The starting design is a 79-residue helical minibinder that lays its first two helices against a transposase, or possibly just one domain of it.

Target sequence: MTNQWTNREILRSYFMGMIDLQIEYMDEYPDSNNQYRRDNEPFIREIKRVLDEFSLQLTPELKDMYKLKYREKRAFGEFYNVVAPTSYIVALNNELNTIVSKIERPQPRLYA

Starting binder: SRKEDIEFFVVLAKGAIKFFKGNVLAAKEAAKEFFFGRLPDEIVEETMKGAIEEYKKEDGSDSVYTKEEQAYIDDLFSK

Co-folded model of the target and the binder:
């Protein structure tokens, strides 16, 4: 049994644009019905819905912070009191982790 | 089916190559972390083969690959 998707993996997928890429494919090919899609489509769409809603409160600078954090594995400490006050970033991160923790994970896929 | 899964994976992996501006090793690592789950190496290789073929059709120019990238590509297509 492999590990389920972690919060970090979900956030990396979202901020790297890979969630959007998957949704574009699924919308363009609505009749495509492979096992990966069946297992993961609700999860992928929920990620998009939830994190797009969260992202509405972000300034361009905060969006860039999350992109740098999750695309380039930078530390949040680099952004404290630069992009926004430390307490504000910490509160955003707490909210973000709470939101992502509520997303139901699909069973990891195993190939024969 | 496995074939249908791989068709989906190829689209995702091509997108990752485009995101990383032709860096096929970075795209492979991202795809392994986020799209393929715990896939056997054989499926990852088949996926990356298809993705590289599709990417070359789109951006066709010969990118300068690092020594490591070129070795990966050569091995992938030789076997």
């Amino acid at each position: 049994m492999t590990n389920q998707w972690t919060n970090r993996e979900i956030l990396r997928s979202y901020f790297m644009g890979m969630i959007d890429l998957q949704i574009e494919y699924m919308d363009e090919y609505p009749d495509s019905n492979n096992q990966y899609r069946r297992d993961n489509e609700p999860f992928i769409r929920e990620i998009k819905r939830v994190l797009d809603e969260f992202s509405l409160q972000l300034t361009p600078e905060l969006k860039d912070m999350y992109k740098l954090k999750y695309r380039e594995k930078r530390a949040f400490g680099e952004f404290y009191n630069v992009v926004a006050p430390t307490s504000y970033i910490v509160a955003l991160n707490n909210e973000l982790n709470t939101i992502v923790s509520k997303i139901e994970r699909p069973q990891p896929r195993l190939y024969a | 089916s496995r074939k249908e899964d791989i068709e989906f994976f190829v689209v995702l992996a091509k997108g990752a190559i485009k995101f990383f501006k032709g860096n096929v090793l970075a795209a492979k690592e991202a795809a392994k972390e986020f799209f393929f789950g715990r896939l056997p190496d054989e499926i990852v290789e088949e996926t990356m083969k298809g993705a590289i073929e599709e990417y070359k059709k789109e951006d066709g120019s010969d990118s300068v690959y690092t020594k490591e990238e070129q070795a990966y590509i050569d091995d992938l297509f030789s076997k």

On binder helix 1, Asp5, Phe8 and Phe9 gather around the target's Tyr36, while Leu12 rests on the target's Gln22. Binder helix 2 brings Phe34 and Phe35 to the target's Met16 and Met18, respectively, and the following loop and helix 3 lean on the target's Tyr111. None of these binders has been made or assayed, so every structure and binding effect here is a prediction. Each design is compared with the parent sequence, meaning the best one so far.

With D5N+F19L+I43V, predicted affinity stays about level. Binder Asn5 loses the aspartate's salt bridge to target Arg109 and its hydrogen bonds to target Gln35, Tyr36 and Tyr111. Binder Leu19 trades the target's Met16, Met18 and Arg71 for Gly17, and position 43 moves from target Tyr111 to Ala112. New contacts elsewhere, including a salt bridge from binder Glu33 to target Arg8, may compensate. The edits are not kept.

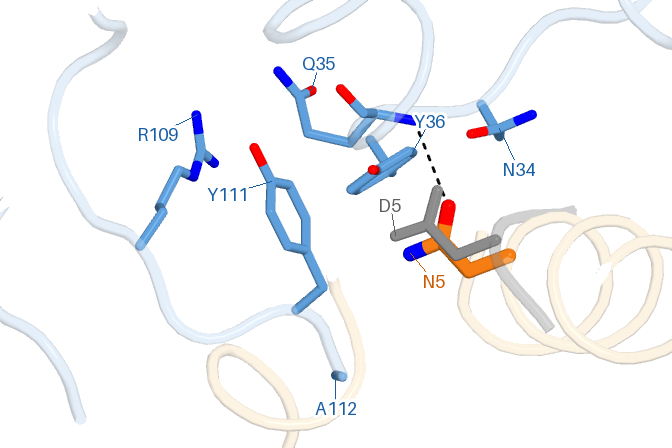
D5N beside target Gln35, Tyr36, Arg109 and Tyr111, with the old side chain gray, the new one orange and target residues blue. The close-ups each come from a single predicted structure, whose polar contacts are dashed; the discussion ignores those that don't recur across predictions.

F9L+L12R+F19Q makes predicted affinity fall sharply. The parent's Phe9, Leu12 and Phe19 all supply nonpolar packing along helix 1, and these edits remove rings while adding charge and polarity. The complex cannot be modelled reliably, and no single edit can be blamed.

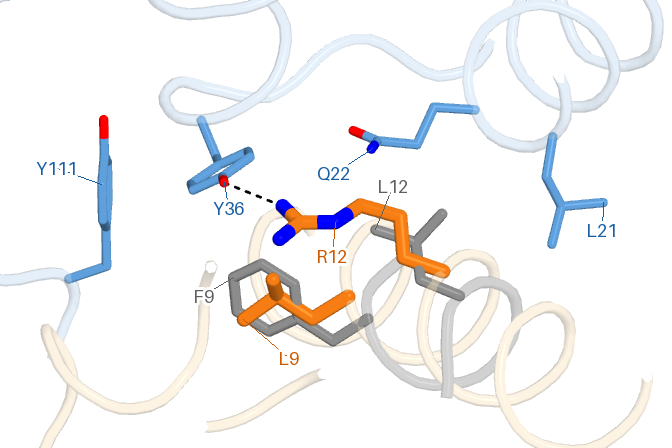
L12R and F9L with target Leu21, Gln22, Tyr36 and Tyr111.

F9V alone is far inferior by the score. In the parent sequence, the ring packs against the target's Tyr36 and Tyr111. The variant has no trustworthy placement, but a short, branched valine probably cannot span those tyrosines, and it also suits a helix less well.

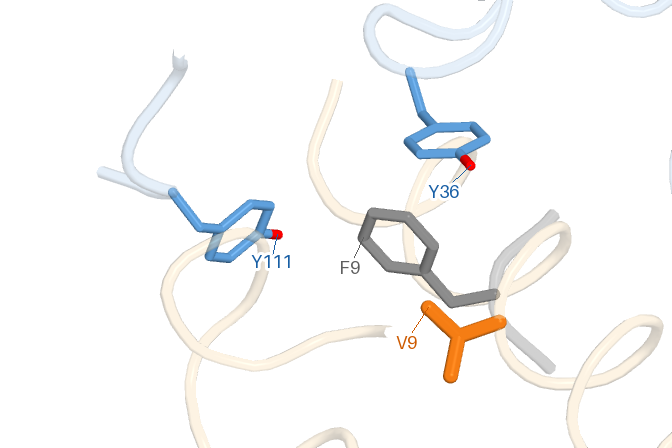
F9V with target Tyr36 and Tyr111.

Next door, F8L also sends predicted affinity steeply down. Binder Phe8 lies against target Tyr25, Asn34 and Tyr36, and where leucine would sit is uncertain. Since leucine is both nonpolar and comfortable in a helix, the site seems to need the size or flat face of a ring.

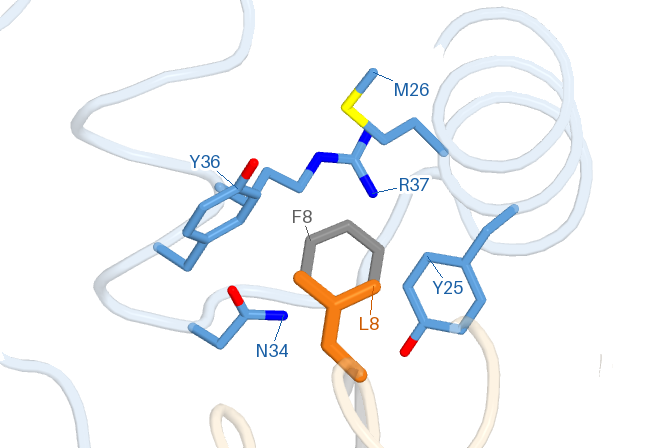
F8L among target Tyr25, Met26, Asn34, Tyr36 and Arg37.

The F8S+F35I design is much inferior by the score, with no dependable binding geometry. Serine leaves little to pack at binder position 8, and isoleucine replaces the helix 2 ring that meets target Met18 and Gln22. The first edit could plausibly explain the whole loss, so this says little about position 35.

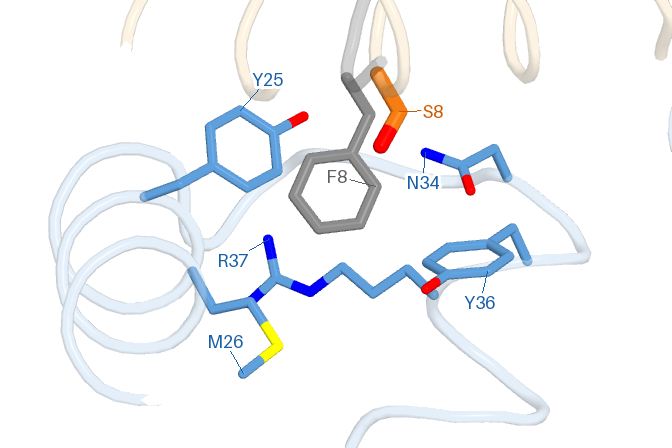
F8S with target Tyr25, Asn34 and Tyr36.

Predicted affinity falls with D5N+F8Y+F9L, though less severely. Tyrosine preserves a ring at binder position 8, but position 9 loses its own, and position 5 loses the charge that pairs with target Arg109. The new contacts are unresolved, and tyrosine cannot be judged separately from its companions.

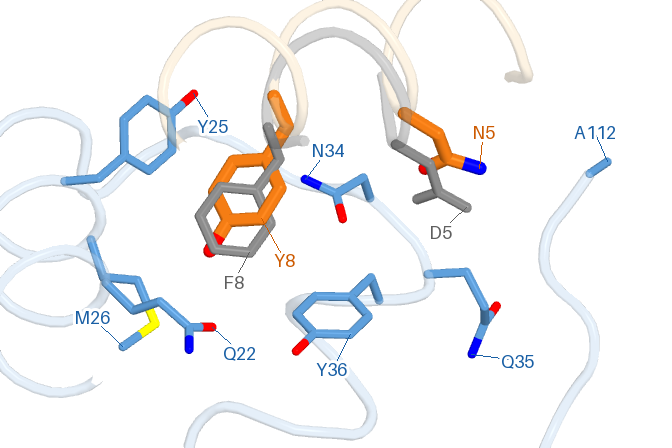
F8Y and D5N near target Tyr25, Asn34, Gln35 and Tyr36.

F8I+L12F+A16W brings a large fall in predicted affinity. It removes the binder's position 8 ring and adds bulk where Leu12 meets target Gln22 and Ala16 meets target Met18. Lost packing and crowding are both possible, but the variant is too uncertainly placed to tell.

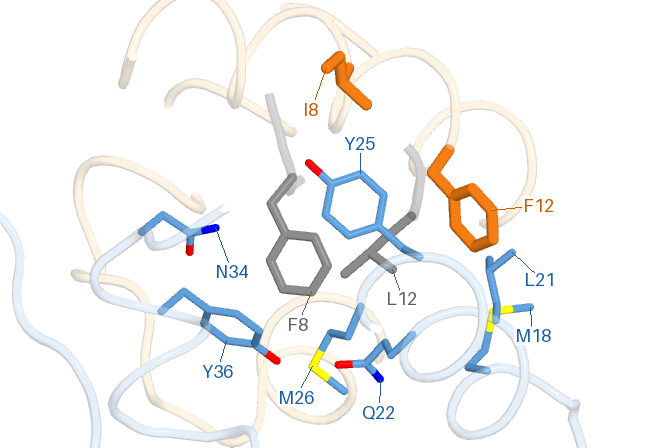
F8I and L12F, laid onto the parent's pose, with target Met18, Gln22, Tyr25 and Tyr36.

For E4D+F34V+I43L, the score is essentially unchanged, and the parent sequence stays. Binder Asp4 still touches target Asn34, and Leu43 still reaches target Tyr111. Binder Val34 keeps target Arg12 but loses Met16, while binder Glu33 gains salt bridges to target Arg8 and Lys73. In this combination, at least, the ring at position 34 is dispensable.

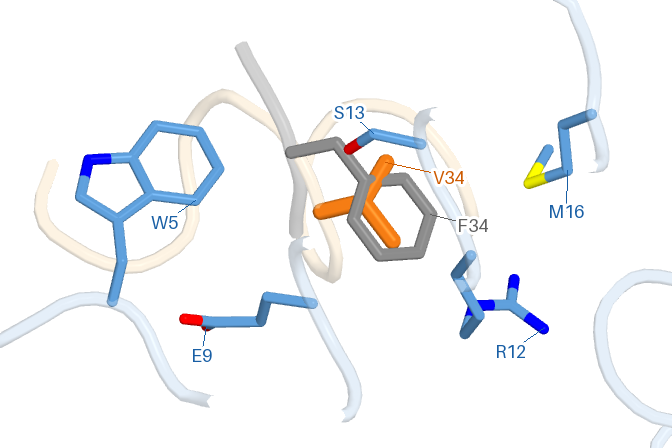
F34V with target Arg12, Ser13 and Met16.

F9I+F19Q+I43V is far inferior by the score and yields no credible docked arrangement. Isoleucine takes away the binder ring that meets target Tyr36 and Tyr111, and glutamine makes the contact with target Met16 and Met18 polar. The earlier F9V result makes position 9 the leading suspect, although the other edits may contribute.

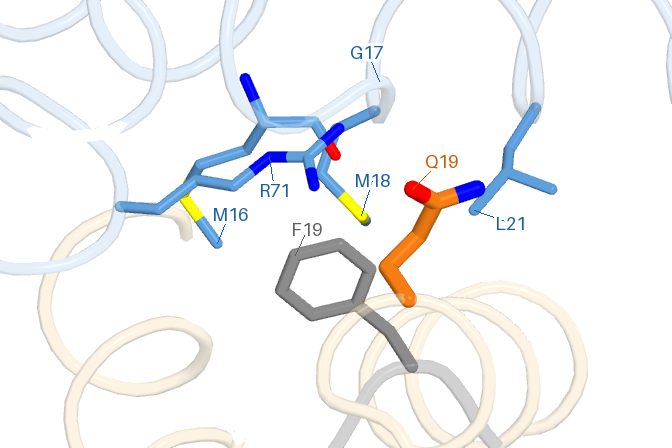
F19Q with target Met16, Gly17, Met18 and Arg71.

With G37P, predicted affinity rises. The glycine, in the loop after binder helix 2, has no stable target contact, whereas proline packs against target Trp5. Proline rings sit well on aromatic faces and restrict the backbone, and either effect could help. The binder also shifts: its Phe8 leaves target Tyr25 and gains Arg37, and its Val11 reaches target Tyr29. This becomes the parent sequence.

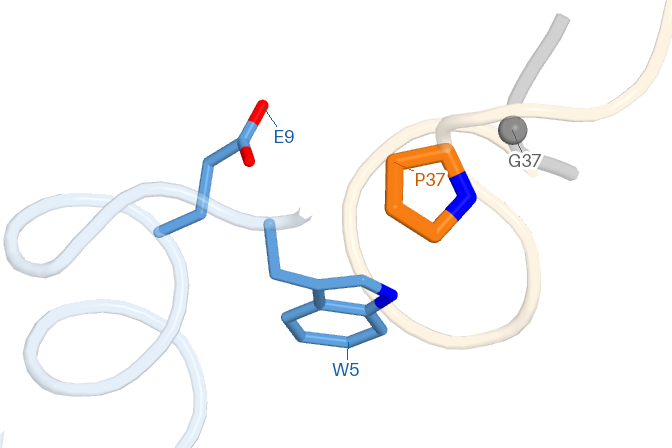
G37P with target Trp5 and Glu9.

On that background, D5N+F8W+R38N is superior by the score, and all three edits carry forward. As the binder shifts again, Trp8 keeps the phenylalanine's contacts with target Met26, Asn34, Tyr36 and Arg37 and adds Tyr25, Tyr29 and Ser32. Binder Asn5 gives up the salt bridge to target Arg109 but hydrogen bonds to the backbone of target Gln35, Tyr36 and Tyr111. In the binder loop, Asn38 loses the arginine's salt bridge to target Glu9 and its hydrogen bonds to target Asn3 and Gln4. The broad indole ring is an attractive explanation for the gain, but its effect is not isolated.

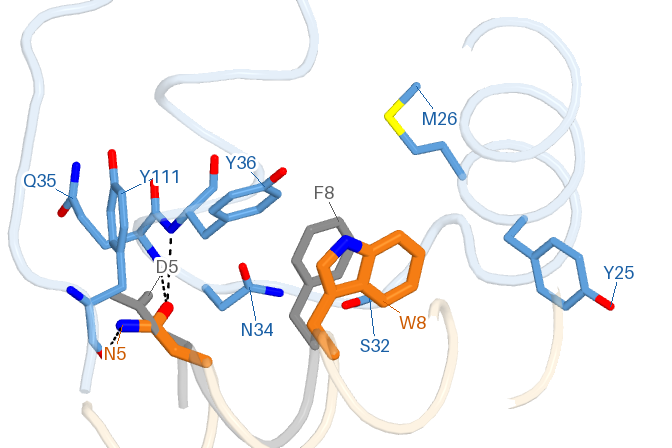
F8W and D5N with target Tyr25, Met26, Ser32, Gln35, Tyr36 and Tyr111.

Adding F9L+K18F makes predicted affinity fall a long way, leaving no reliable model of the complex. In the parent sequence, Lys18 only grazes target Tyr25, whereas Phe9 still packs against target Tyr36 and Tyr111. Losing that ring is the likelier cause, in line with the other position 9 edits.

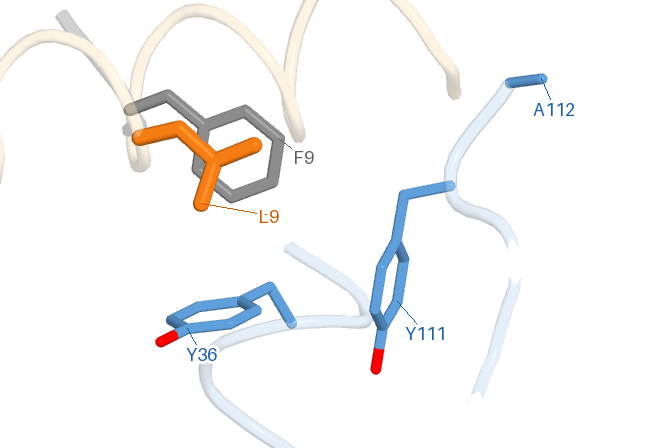
F9L with target Tyr36, Tyr111 and Ala112.

I43V by itself leaves predicted affinity about where it is. On binder helix 3, valine packs against target Ala112, which isoleucine only brushes, but binder Leu39 loses its contact with that same alanine. It looks like an even trade, and Ile43 stays.

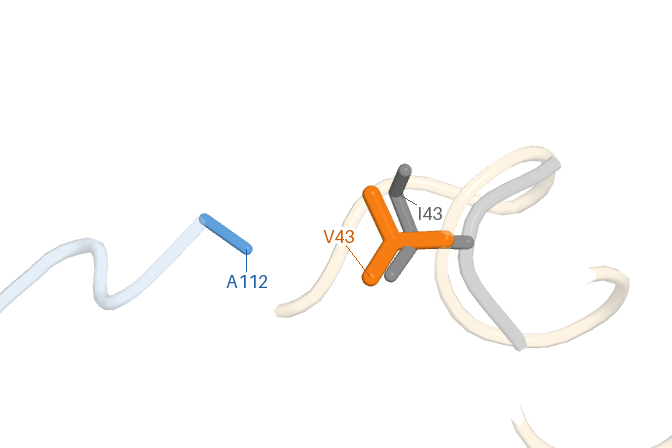
I43V with target Ala112.

The F9V+F34L design is far inferior by the score, and its placement is unclear. The parent's Phe34 covers target Arg12, Ser13, Met16 and Met18, so leucine may sacrifice some packing. However, F9V is already very costly alone, and an earlier design tolerates valine at position 34, which points mainly to position 9.

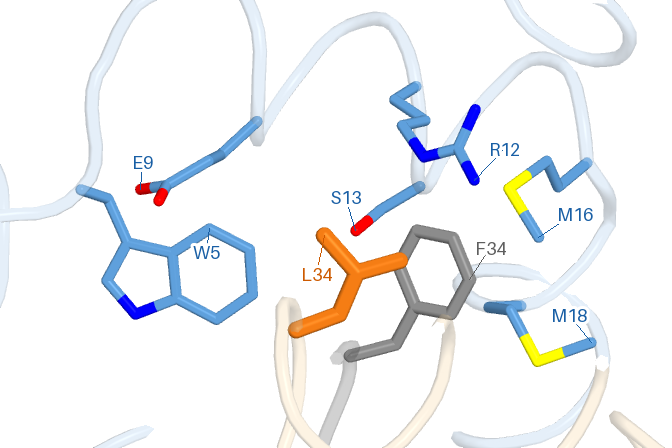
F34L with target Arg12, Ser13, Met16 and Met18.

V24I+E69D raises predicted affinity and becomes the parent sequence. Neither position, on binder helices 2 and 4 respectively, makes a consistent target contact before or after. Binder Glu33 now packs against target Glu9, though that also brings like charges together. The contacts do not explain this gain.

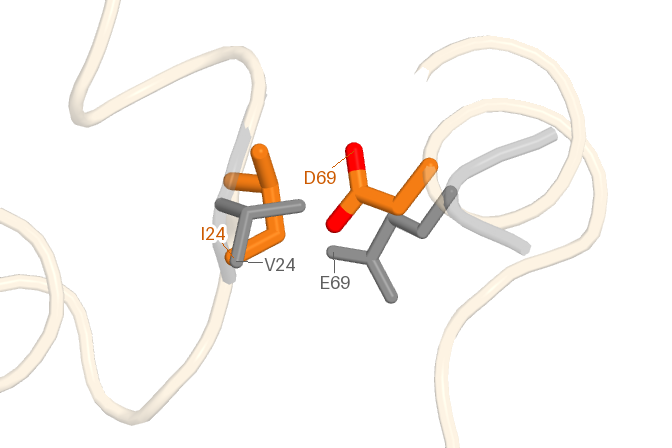
V24I and E69D, with no target residue close enough to draw.

K3E+P37G scores about the same as the parent sequence and is not adopted. Binder position 3 has no lasting target contact with either charge. Pro37 by now rests on target Gln4 instead of Trp5; glycine barely reaches that glutamine, and binder Phe35 loses a backbone hydrogen bond to target Tyr36. The proline may matter less in this pose, unless K3E offsets its removal.

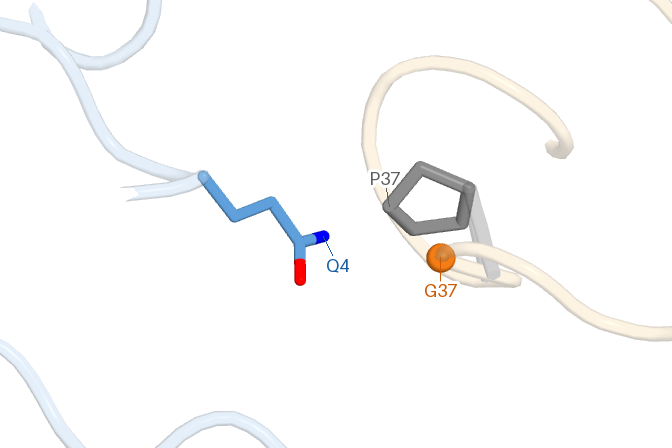
P37G with target Gln4.

With L12V, predicted affinity falls heavily. Binder Leu12 packs against target Gln22, which the shorter valine hardly reaches. Binder Trp8 also loses target Ser32 and Arg37, and new contacts elsewhere do not make up the difference. Leucine's reach probably helps seat this stretch of helix 1.

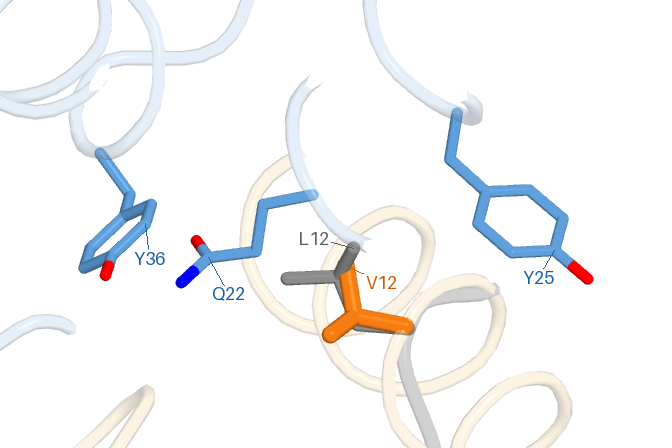
L12V with target Gln22, Tyr25 and Tyr36.

V11I+E33H is greatly inferior by the score. Binder Ile11 keeps the valine's contacts with target Tyr25 and Tyr29, but His33 loses the salt bridge to target Arg12 and only skims target Glu9. The lost charge pair seems to outweigh any relief from repulsion, although extra bulk at position 11 cannot be ruled out.

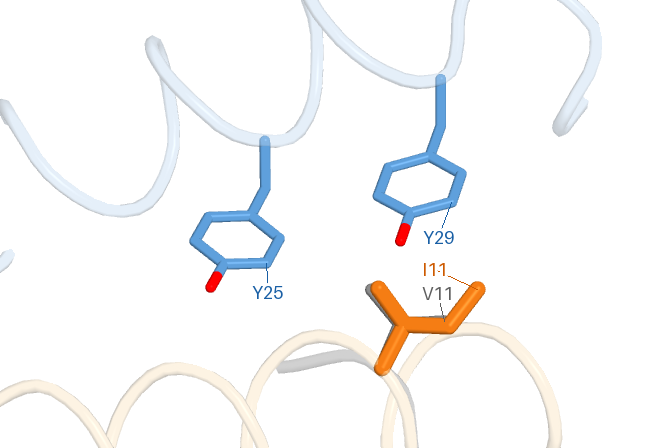
V11I with target Tyr25 and Tyr29.

N5Q produces a large fall in predicted affinity. Binder Gln5 touches target Asn34 and Tyr111 but makes none of the asparagine's hydrogen bonds to the target backbone, and binder Arg2 and Ile6 both lose target Ala112. The amide group is the same, so the extra methylene probably carries it out of position.

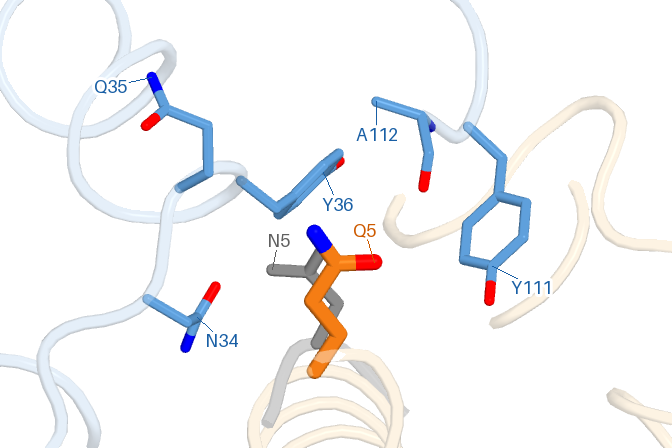
N5Q with target Asn34, Gln35, Tyr36, Tyr111 and Ala112.

The best design overall carries D5N+F8W+V24I+G37P+R38N+E69D. It is far superior to the start by the score, and its interface is predicted with confidence.

Final binder: SRKENIEWFVVLAKGAIKFFKGNILAAKEAAKEFFFPNLPDEIVEETMKGAIEEYKKEDGSDSVYTKEDQAYIDDLFSK

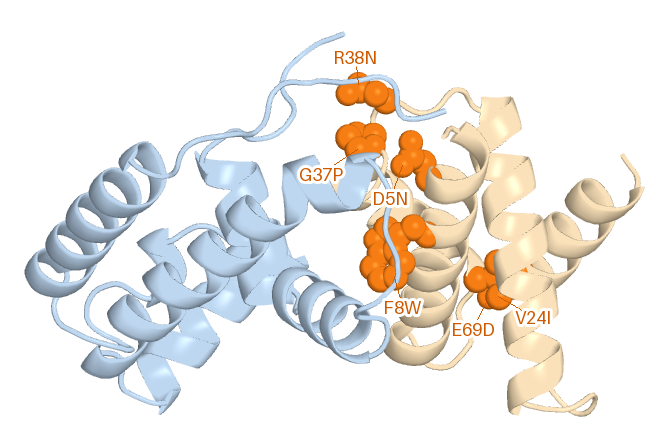
The whole final complex, with the target pale blue, the binder pale orange and side chains that differ from the start as orange spheres.

For this target, the predictions favor an interface built on binder helix 1. Position 8 wants a large aromatic, with tryptophan in the best design, against the target surface around Tyr25, Tyr29 and Tyr36. Position 9 wants phenylalanine against target Tyr36 and Tyr111, and position 12 wants leucine's reach to target Gln22. Position 5 suits a short polar side chain, asparagine or aspartate, that can hydrogen bond to the target backbone.

With less direct support, the predictions also favor keeping binder Glu33 opposite target Arg12, and nonpolar cover from binder positions 19, 20, 34 and 35 over the target's Met16 and Met18 patch. Proline at binder position 37 helps in the starting pose but may be optional later, while position 43 accepts similar aliphatic residues. The edits to avoid are those that remove the ring at 8 or 9, shorten Leu12 or lengthen Asn5, however conservative they look on paper.